Substitutions in a minibinder against a Lysinibacillus DUF3168 protein

The target was a DUF3168 domain-containing protein from Lysinibacillus.

Target sequence: MHAIDLVDTLKDFLQDKLKDMELQTKVPETFKAPTVYAGYLPPKPSRRERDEETDPEDYPFVIVRILGHVDKIHDKKTIAVRIIIGTYSKDEQNGWRENVNVWNHIELALKEMQVVGPFNLAGQIDFDLFEEQMRPSWHSSAVVEFEAPQLQWDRSVLKDEF

Starting binder sequence: GRREEKREELRRLFEELEEEVGSAMLFFTLKLHQAFVYFLRRNRRFLHRKLDRFAENEAKNFKDEKIRERLKEFAKIYYEILLDKYGLSQ

The predicted pose of the binder on its target:
Amino acid sequence: MHAIDLVDTLKDFLQDKLKDMELQTKVPETFKAPTVYAGYLPPKPSRRERDEETDPEDYPFVIVRILGHVDKIHDKKTIAVRIIIGTYSKDEQNGWRENVNVWNHIELALKEMQVVGPFNLAGQIDFDLFEEQMRPSWHSSAVVEFEAPQLQWDRSVLKDEF
Amino acid sequence: GRREEKREELRRLFEELEEEVGSAMLFFTLKLHQAFVYFLRRNRRFLHRKLDRFAENEAKNFKDEKIRERLKEFAKIYYEILLDKYGLSQ
């Protein structure tokens, strides 16, 4: 299992865990769950890249992308993943709350499960609101570390011989 | 007030640039944020100059000269707002 598999698995995991959220969109009185994207596919294409003129509603969203982190001294390899959260609210004083609430759901889901597919949560989690917001758009970023699975044969042999 | 006028200009530039470069605008803004937090926490000497240089270097990742100039304009306003919020304006 490789880092690309982590991103795809994490995307599907978060998409399922967030599916019942009802968050504001750019369309008045329209609510939906965050759309989860792999970060190598932009959530919003440029005008030149769009197939049609009607742009799909891009807020709220969650982007999952690899930072490509590697173990320094230890045997186990860790993978750092960046999670970017975009939400929409015209409430200039409290709009940040919806954004943080998405993170709270993600954090709870990760800590409750401790695993995402074959990857184990490594324990370091950093969360950070952007210092200046493009209100009514709101953004935050988190870094989450996972332990990568080792060679498949090594795991299989160890389990069977114990 | 004056800071609010800068925020409105920032929003306009962000939207215009996002139309031109898509999600790259969000990642550019993330980089500006991260650099500010990094320098603010670790080393504030020559902060204004370091932020300007960082923004200029990040803008070089875009081939279009007009886009690069607008990204630098965006970054200038972005950092002016942040510096003012932390009492670090000139």
């Amino acid at each position: 299992m490789h880092a690309i598999d982590l991103v795809d698995t994490l995307k599907d995991f978060l998409q399922d865990k967030l599916k019942d959220m009802e968050l504001q969109t750019k369309v008045p009185e329209t609510f939906k769950a965050p759309t989860v994207y792999a970060g190598y596919l932009p959530p919003k294409p440029s005008r030149r890249e769009r197939d049609e003129e009607t742009d799909p509603e891009d807020y709220p969203f969650v982007i999952v992308r690899i930072l490509g982190h590697v173990d320094k001294i230890h045997d186990k390899k860790t993978i750092a993943v960046r999670i970017i959260i975009g939400t929409y609210s015209k409430d200039e004083q409290n709009g940040w709350r919806e954004n943080v609430n998405v993170w709270n759901h993600i954090e709870l889901a990760l800590k409750e499960m401790q695993v995402v597919g074959p990857f184990n949560l490594a324990g370091q989690i950093d969360f950070d609101l952007f210092e200046e917001q493009m209100r009514p758009s709101w953004h935050s970023s988190a870094v989450v570390e996972f332990e990568a699975p080792q060679l498949q044969w090594d795991r299989s042999v160890l389990k069977d011989e114990f | 007030g004056r800071r609010e006028e800068k925020r409105e200009e920032l929003r306009r530039l962000f939207e215009e640039l996002e139309e031109e470069v898509g999600s790259a605008m969000l990642f550019f803004t993330l980089k500006l944020h991260q650099a500010f937090v990094y320098f603010l926490r670790r080393n504030r000497r020559f902060l204004h100059r370091k932020l300007d240089r960082f923004a200029e270097n990040e803008a070089k990742n875009f081939k279009d000269e007009k886009i690069r100039e607008r990204l630098k304009e965006f970054a200038k306003i972005y950092y002016e707002i942040l510096l003012d919020k932390y009492g670090l304006s000139q």

All structures and changes in binding were computed by a predictive model, and none was measured.

1. The first variant carried F27E in binder helix 2, where the phenylalanine had rested against target R65 and I84. Relative to the starting design, it weakened the predicted association and was discarded. The glutamate formed a salt bridge with target R65 and touched Y40, but binder L26 and T29 lost contact with target F130. The ion pair apparently could not replace the nonpolar packing.

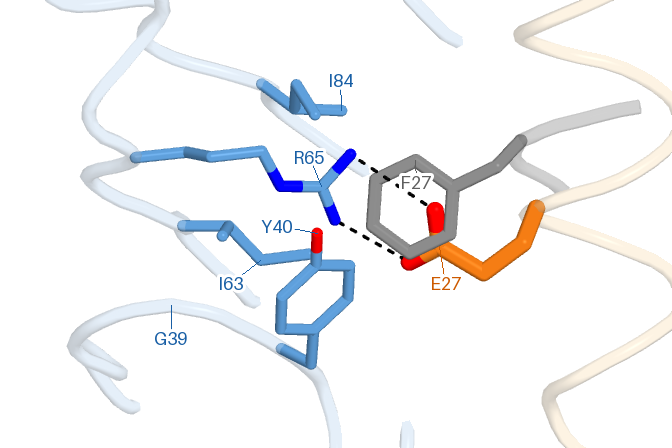
Binder F27E near target Y40, R65 and I84, with the old side chain gray, the new one orange and target residues blue. Each close-up shows one of several predicted models, with close polar atoms joined by dashes; the description keeps to bonds found in a majority of the models.

2. G22K/L82K replaced a loop glycine that grazed target K44, P45 and S46, and a helix 4 leucine that lay against target E131 and E132. The variant was predicted to be a far worse binder and was dropped. It could not be placed reliably on the target, so no contacts explained the loss.

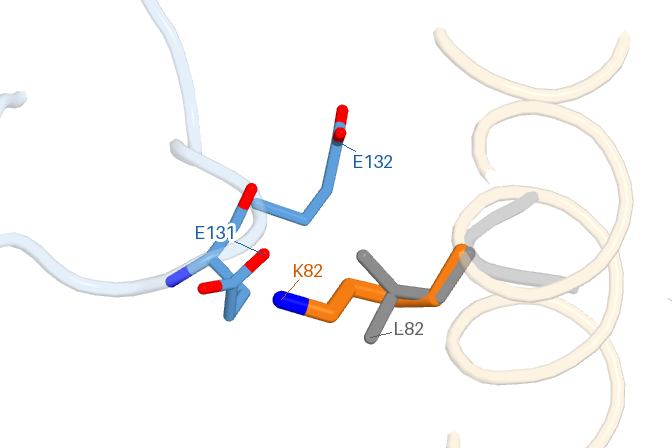
Binder L82K beside target E131 and E132, with the variant laid onto the earlier design's pose.

3. R11Y/E19D altered helix 1, where R11 had paired with target E92 and contacted R135, and E19 had paired with target R47 and R50. Predicted binding deteriorated, and neither substitution was kept. The tyrosine hydrogen-bonded to target E132 and R135, while the aspartate paired with target K44. These contacts may not have repaid the loss of the original salt bridges.

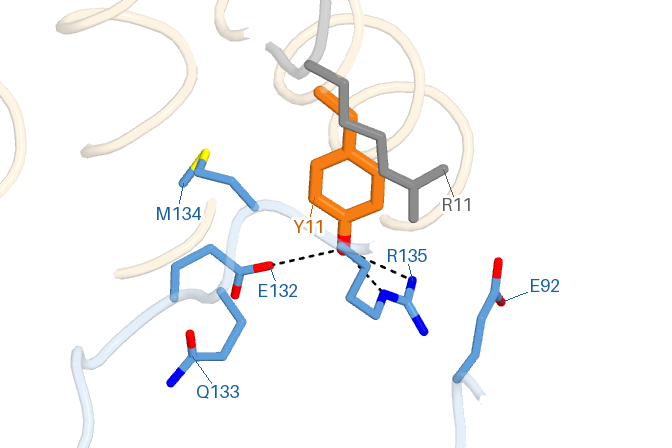
Binder R11Y among target E92, E132, M134 and R135.

4. V37E replaced a helix 2 valine that touched target E131. It was predicted to be highly unfavorable for binding and was rejected. No dependable pose emerged, but a carboxylate here would plausibly be repelled by target D128 and E131.

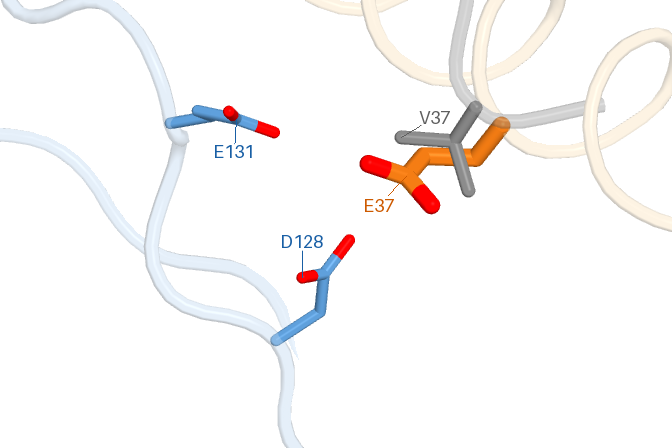
Binder V37E near target D128 and E131.

5. R11W/Y78I removed the arginine paired with target E92 and a helix 4 tyrosine lying against target E132 and M134. Incorporating the pair was expected to reduce affinity sharply, so the starting design remained the running best. The model found no convincing pose, and the effects of the two substitutions could not be separated.

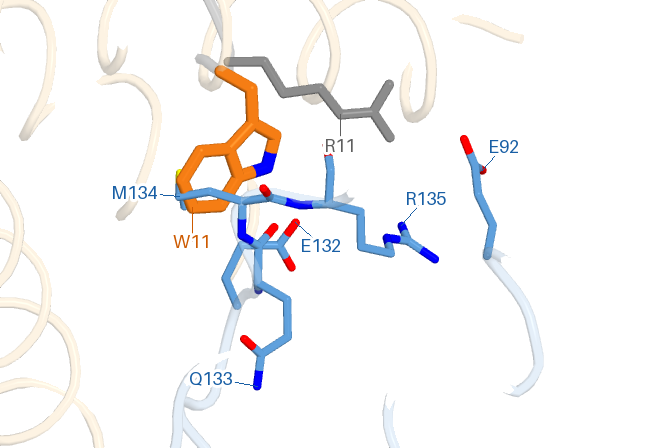
Binder R11W near target E92, M134 and R135, with the variant superimposed on the earlier pose.

6. L82K alone changed the leucine beside target E131 and E132. Relative to the running best, it greatly weakened the modelled association and was discarded. The pose was again uncertain. Although lysine complements glutamate in charge, this position probably needed a nonpolar side chain against the carbon portions of those residues. This substitution could by itself have accounted for the result of variant 2.

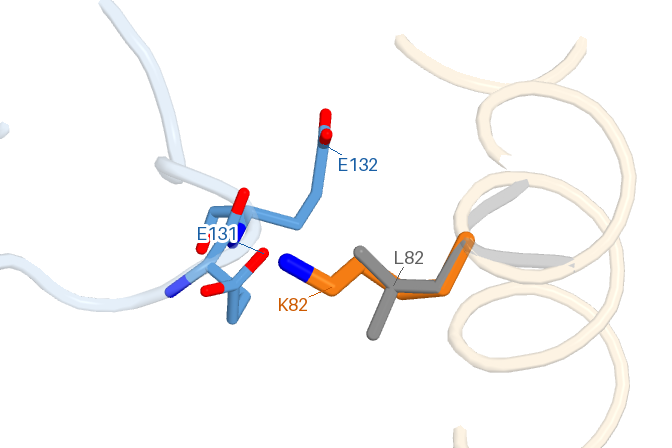
Binder L82K as a single substitution, overlaid on the earlier pose beside target E131 and E132.

7. T29Y/Y86H changed a helix 2 threonine touching target F130 and a helix 4 tyrosine hydrogen-bonded to target E131. The variant was predicted to be a better binder and became the running best. Binder Y29 reached target F130, M134 and H139 and hydrogen-bonded to the backbone of E132, while binder H86 kept the bond to target E131 and also packed against it. The ring at position 29 plausibly filled space that threonine had left open, although neither substitution was tested alone.

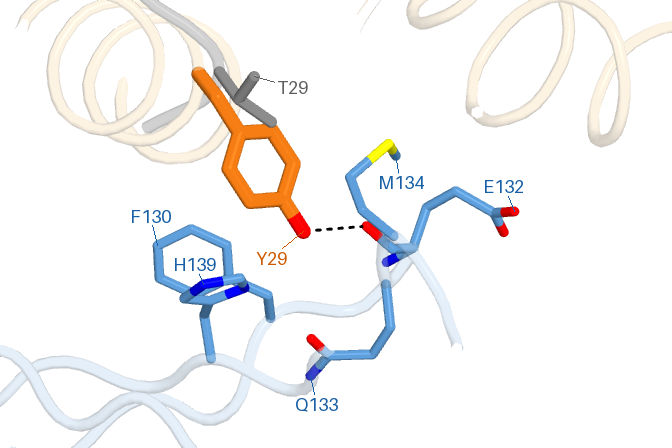
Binder T29Y among target F130, E132, M134 and H139.

8. L10F/H86L replaced a helix 1 leucine touching target M134 and the histidine bonded to target E131. Computed binding deteriorated markedly, and the pair was dropped. The phenylalanine contacted target E132 and M134, but binder L86 made no lasting contact, and binder R11 lost its salt bridge to target E92. The lost polar contacts may have outweighed the added packing.

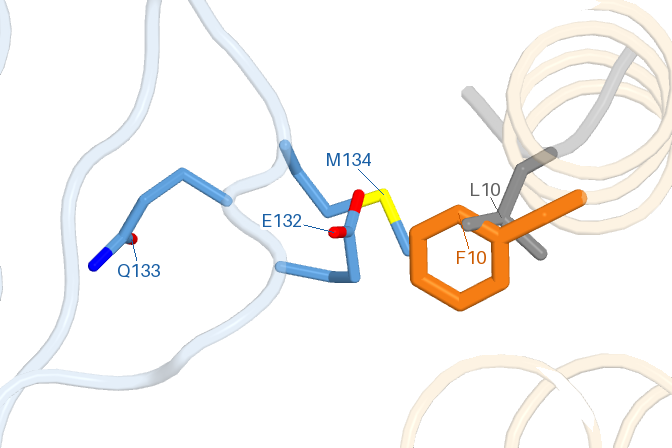
Binder L10F beside target E132, Q133 and M134.

9. Q34E/Y78V changed a helix 2 glutamine that scarcely reached target R82 and the tyrosine covering target E132 and M134. The combination was predicted to be strongly unfavorable and was not kept. The glutamate gained salt bridges to target R65 and R82, but the valine held no steady contact, and binder R11 again parted from target E92. As in variant 5, shrinking position 78 accompanied a large loss, suggesting that the tyrosine mattered.

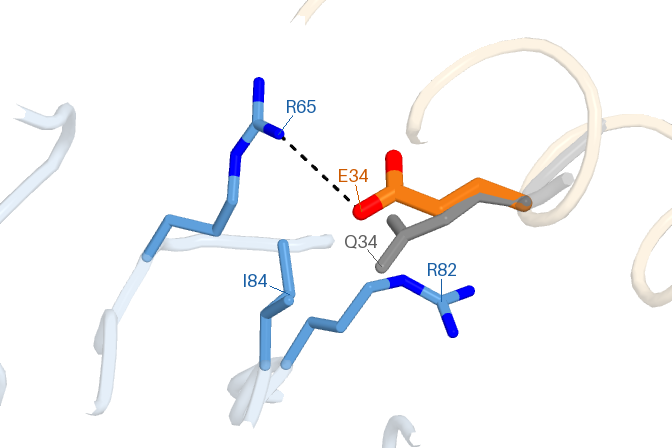
Binder Q34E near target R65, R82 and I84, with the old binder laid onto the new pose.

10. H33K/Y78W replaced that same tyrosine and a helix 2 histidine that hydrogen-bonded to target D128 and touched F130 and E131. Incorporating both was expected to reduce affinity, and the running best stood. The lysine paired with target D128, but the tryptophan lacked the contact with target M134, and the binder shifted on the target. A larger ring was apparently no guarantee of a better fit.

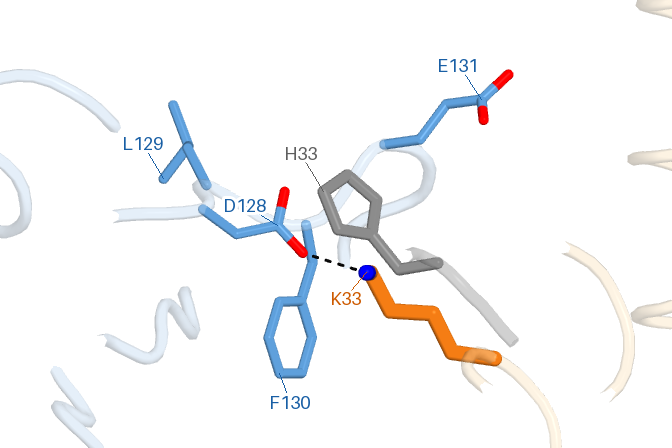
Binder H33K beside target D128, F130 and E131.

11. F14L/V37Y changed a helix 1 phenylalanine resting on target M134 and the valine that now only brushed target D128. Relative to the running best, the pair weakened the predicted association and was set aside. The leucine still touched target M134 and the tyrosine hydrogen-bonded to target E131, but binder R11 lost contacts with target E92 and R135. Helix 1 may have been seated less well.

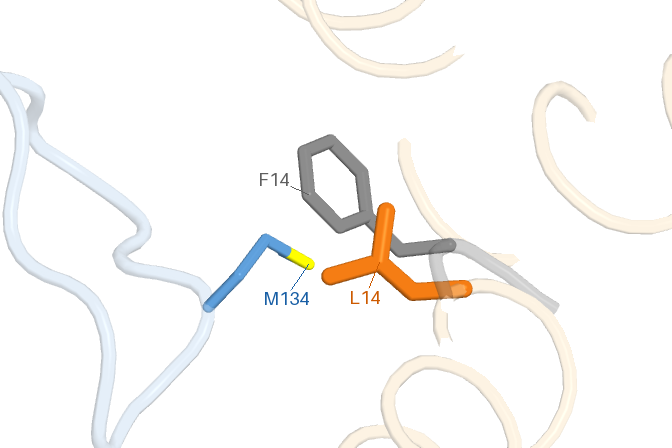
Binder F14L against target M134.

12. F14W/I81T altered the same phenylalanine and a helix 4 isoleucine touching target E132. The model indicated a roughly neutral change, which was not carried forward. The tryptophan reached target H139 as well as M134, and the threonine stayed against target E132. Both positions seemed to tolerate these replacements, unless opposing effects cancelled.

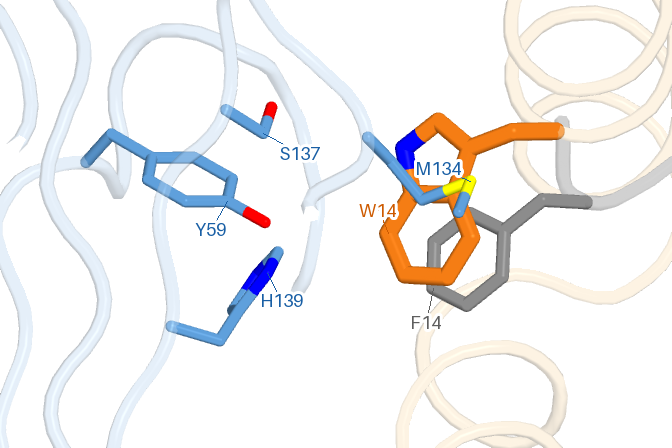
Binder F14W near target Y59, M134 and H139.

13. S23N replaced a serine early in helix 2 that touched target L41. Predicted binding improved, and the variant became the running best. The asparagine retained that contact, reached target K44 and hydrogen-bonded to the backbone of target P42. Its longer side chain probably brought a polar group within range of the loop's main chain.

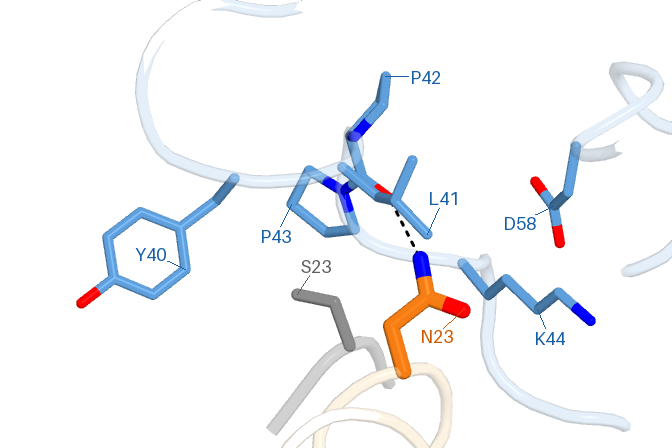
Binder S23N beside target L41, P42 and K44.

14. F27D/H33M removed the ring lying against target Y40, I63 and R65 and the histidine bonded to target D128. The pair was predicted to be unfavorable for binding and was rejected. The aspartate made only a salt bridge to target R65, while the methionine lay against target F130 and E131. The result echoed variant 1, where an acid at position 27 seemed a poor exchange for the ring, though H33M may have contributed.

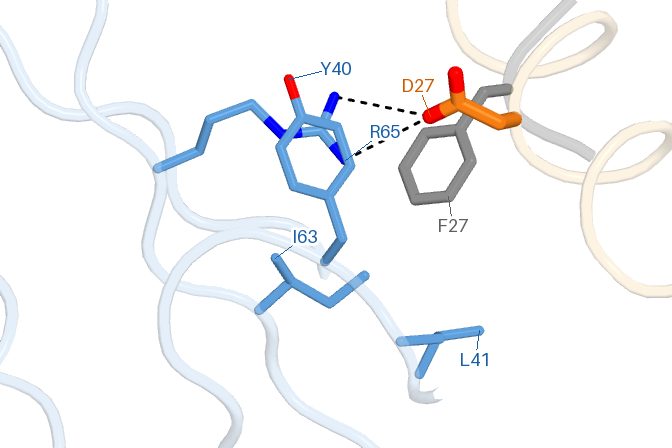
Binder F27D among target Y40, I63 and R65.

15. L10W/K85R changed the leucine on target M134 and a helix 4 lysine that paired with target E132 and hydrogen-bonded to the backbone of E131. Incorporating them lowered the expected affinity, and neither was retained. The tryptophan spread across target E132, Q133 and M134, while the arginine kept the salt bridge but lost the backbone bond. Either that loss or excess bulk at position 10, also possible in variant 8, could have been responsible.

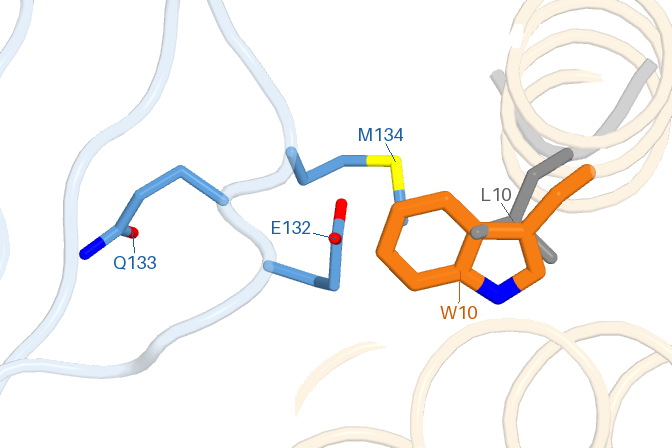
Binder L10W beside target E132, Q133 and M134.

16. E19D shortened a helix 1 glutamate that now rested against target R47. Relative to the running best, it left the predicted association about the same and was not adopted. The aspartate added a salt bridge and a main-chain hydrogen bond with that arginine. Such contacts with a loop may yield little because water competes for the same groups.

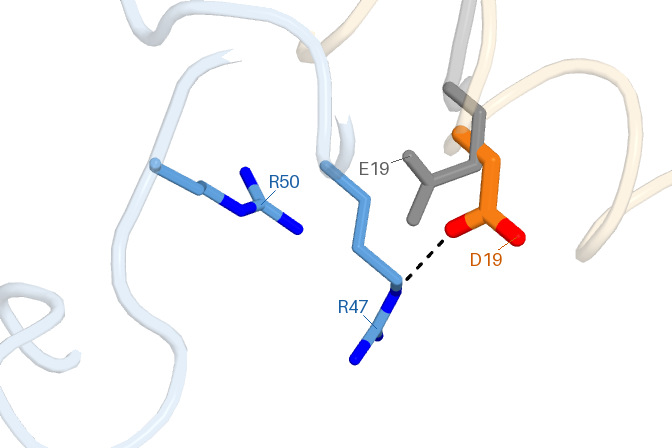
Binder E19D near target R47 and R50.

17. H33D/V37K changed successive turns of helix 2, where the histidine bonded to target D128 and touched F130, and the valine hardly met target D128. The variant was predicted to be a better binder and became the running best. The aspartate lay against target F130 and E131 and hydrogen-bonded to the E131 backbone. The lysine touched target E131 and bonded to the backbone of L129. Neither formed a salt bridge with the target, so main-chain bonding may explain their joint benefit.

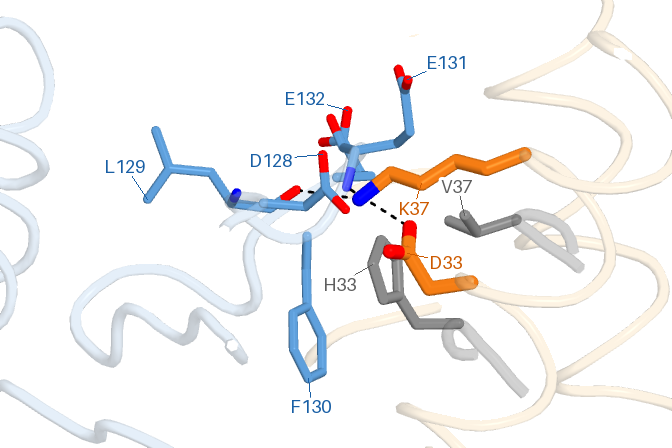
Binder H33D/V37K along target D128, L129, F130, E131 and E132.

18. R11P/D33E replaced the arginine lying against target M134 and R135 and the aspartate bonded to the backbone of target E131. Modelled binding deteriorated severely, and the variant was discarded. The proline touched only target M134 and probably disturbed helix 1. The glutamate kept the backbone bond but brought its charge close to that of target E131, while binder K37 left target L129 and E131 to pair with D128. Either substitution could have caused the decline.

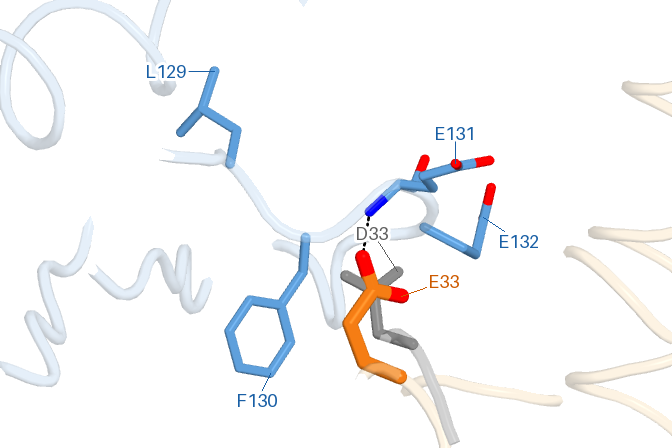
Binder D33E beside target L129, F130 and E131.

The best design overall was variant 17, which carried S23N/T29Y/H33D/V37K/Y86H. It was predicted to bind far better than the starting design, with a confidently modelled interface.

Final binder sequence: GRREEKREELRRLFEELEEEVGNAMLFFYLKLDQAFKYFLRRNRRFLHRKLDRFAENEAKNFKDEKIRERLKEFAKIYYEILLDKHGLSQ

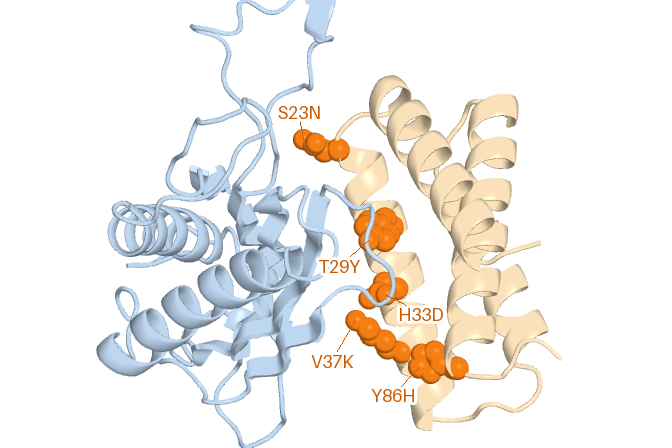
The final complex, with the target pale blue, the binder pale orange and side chains that differ from the start as orange spheres.

The predictions favored a binder that covered the target loop from F130 to R135 with nonpolar side chains and bonded to exposed backbone. Binder L10, F14, Y29, F74 and Y78 surrounded target M134, while binder L26, F27 and L30 covered the neighboring strands. Aromatic rings suited binder positions 14, 27 and 29, tyrosine suited 78, and leucine suited 10 and 82. Around them, the preferred polar residues were N23, D33, K37 and K85, each bonded to the target main chain, with a hydrogen-bonding side chain at 86 facing target E131.

The predictions disfavored an acid at binder position 27 or 37 and lysine at 82. Paired substitutions argued, less directly, against replacing binder R11 or Y78 or enlarging L10. New salt bridges did not by themselves improve predicted binding, and variants that gained one while giving up packing by binder F27 or Y78 fared worse.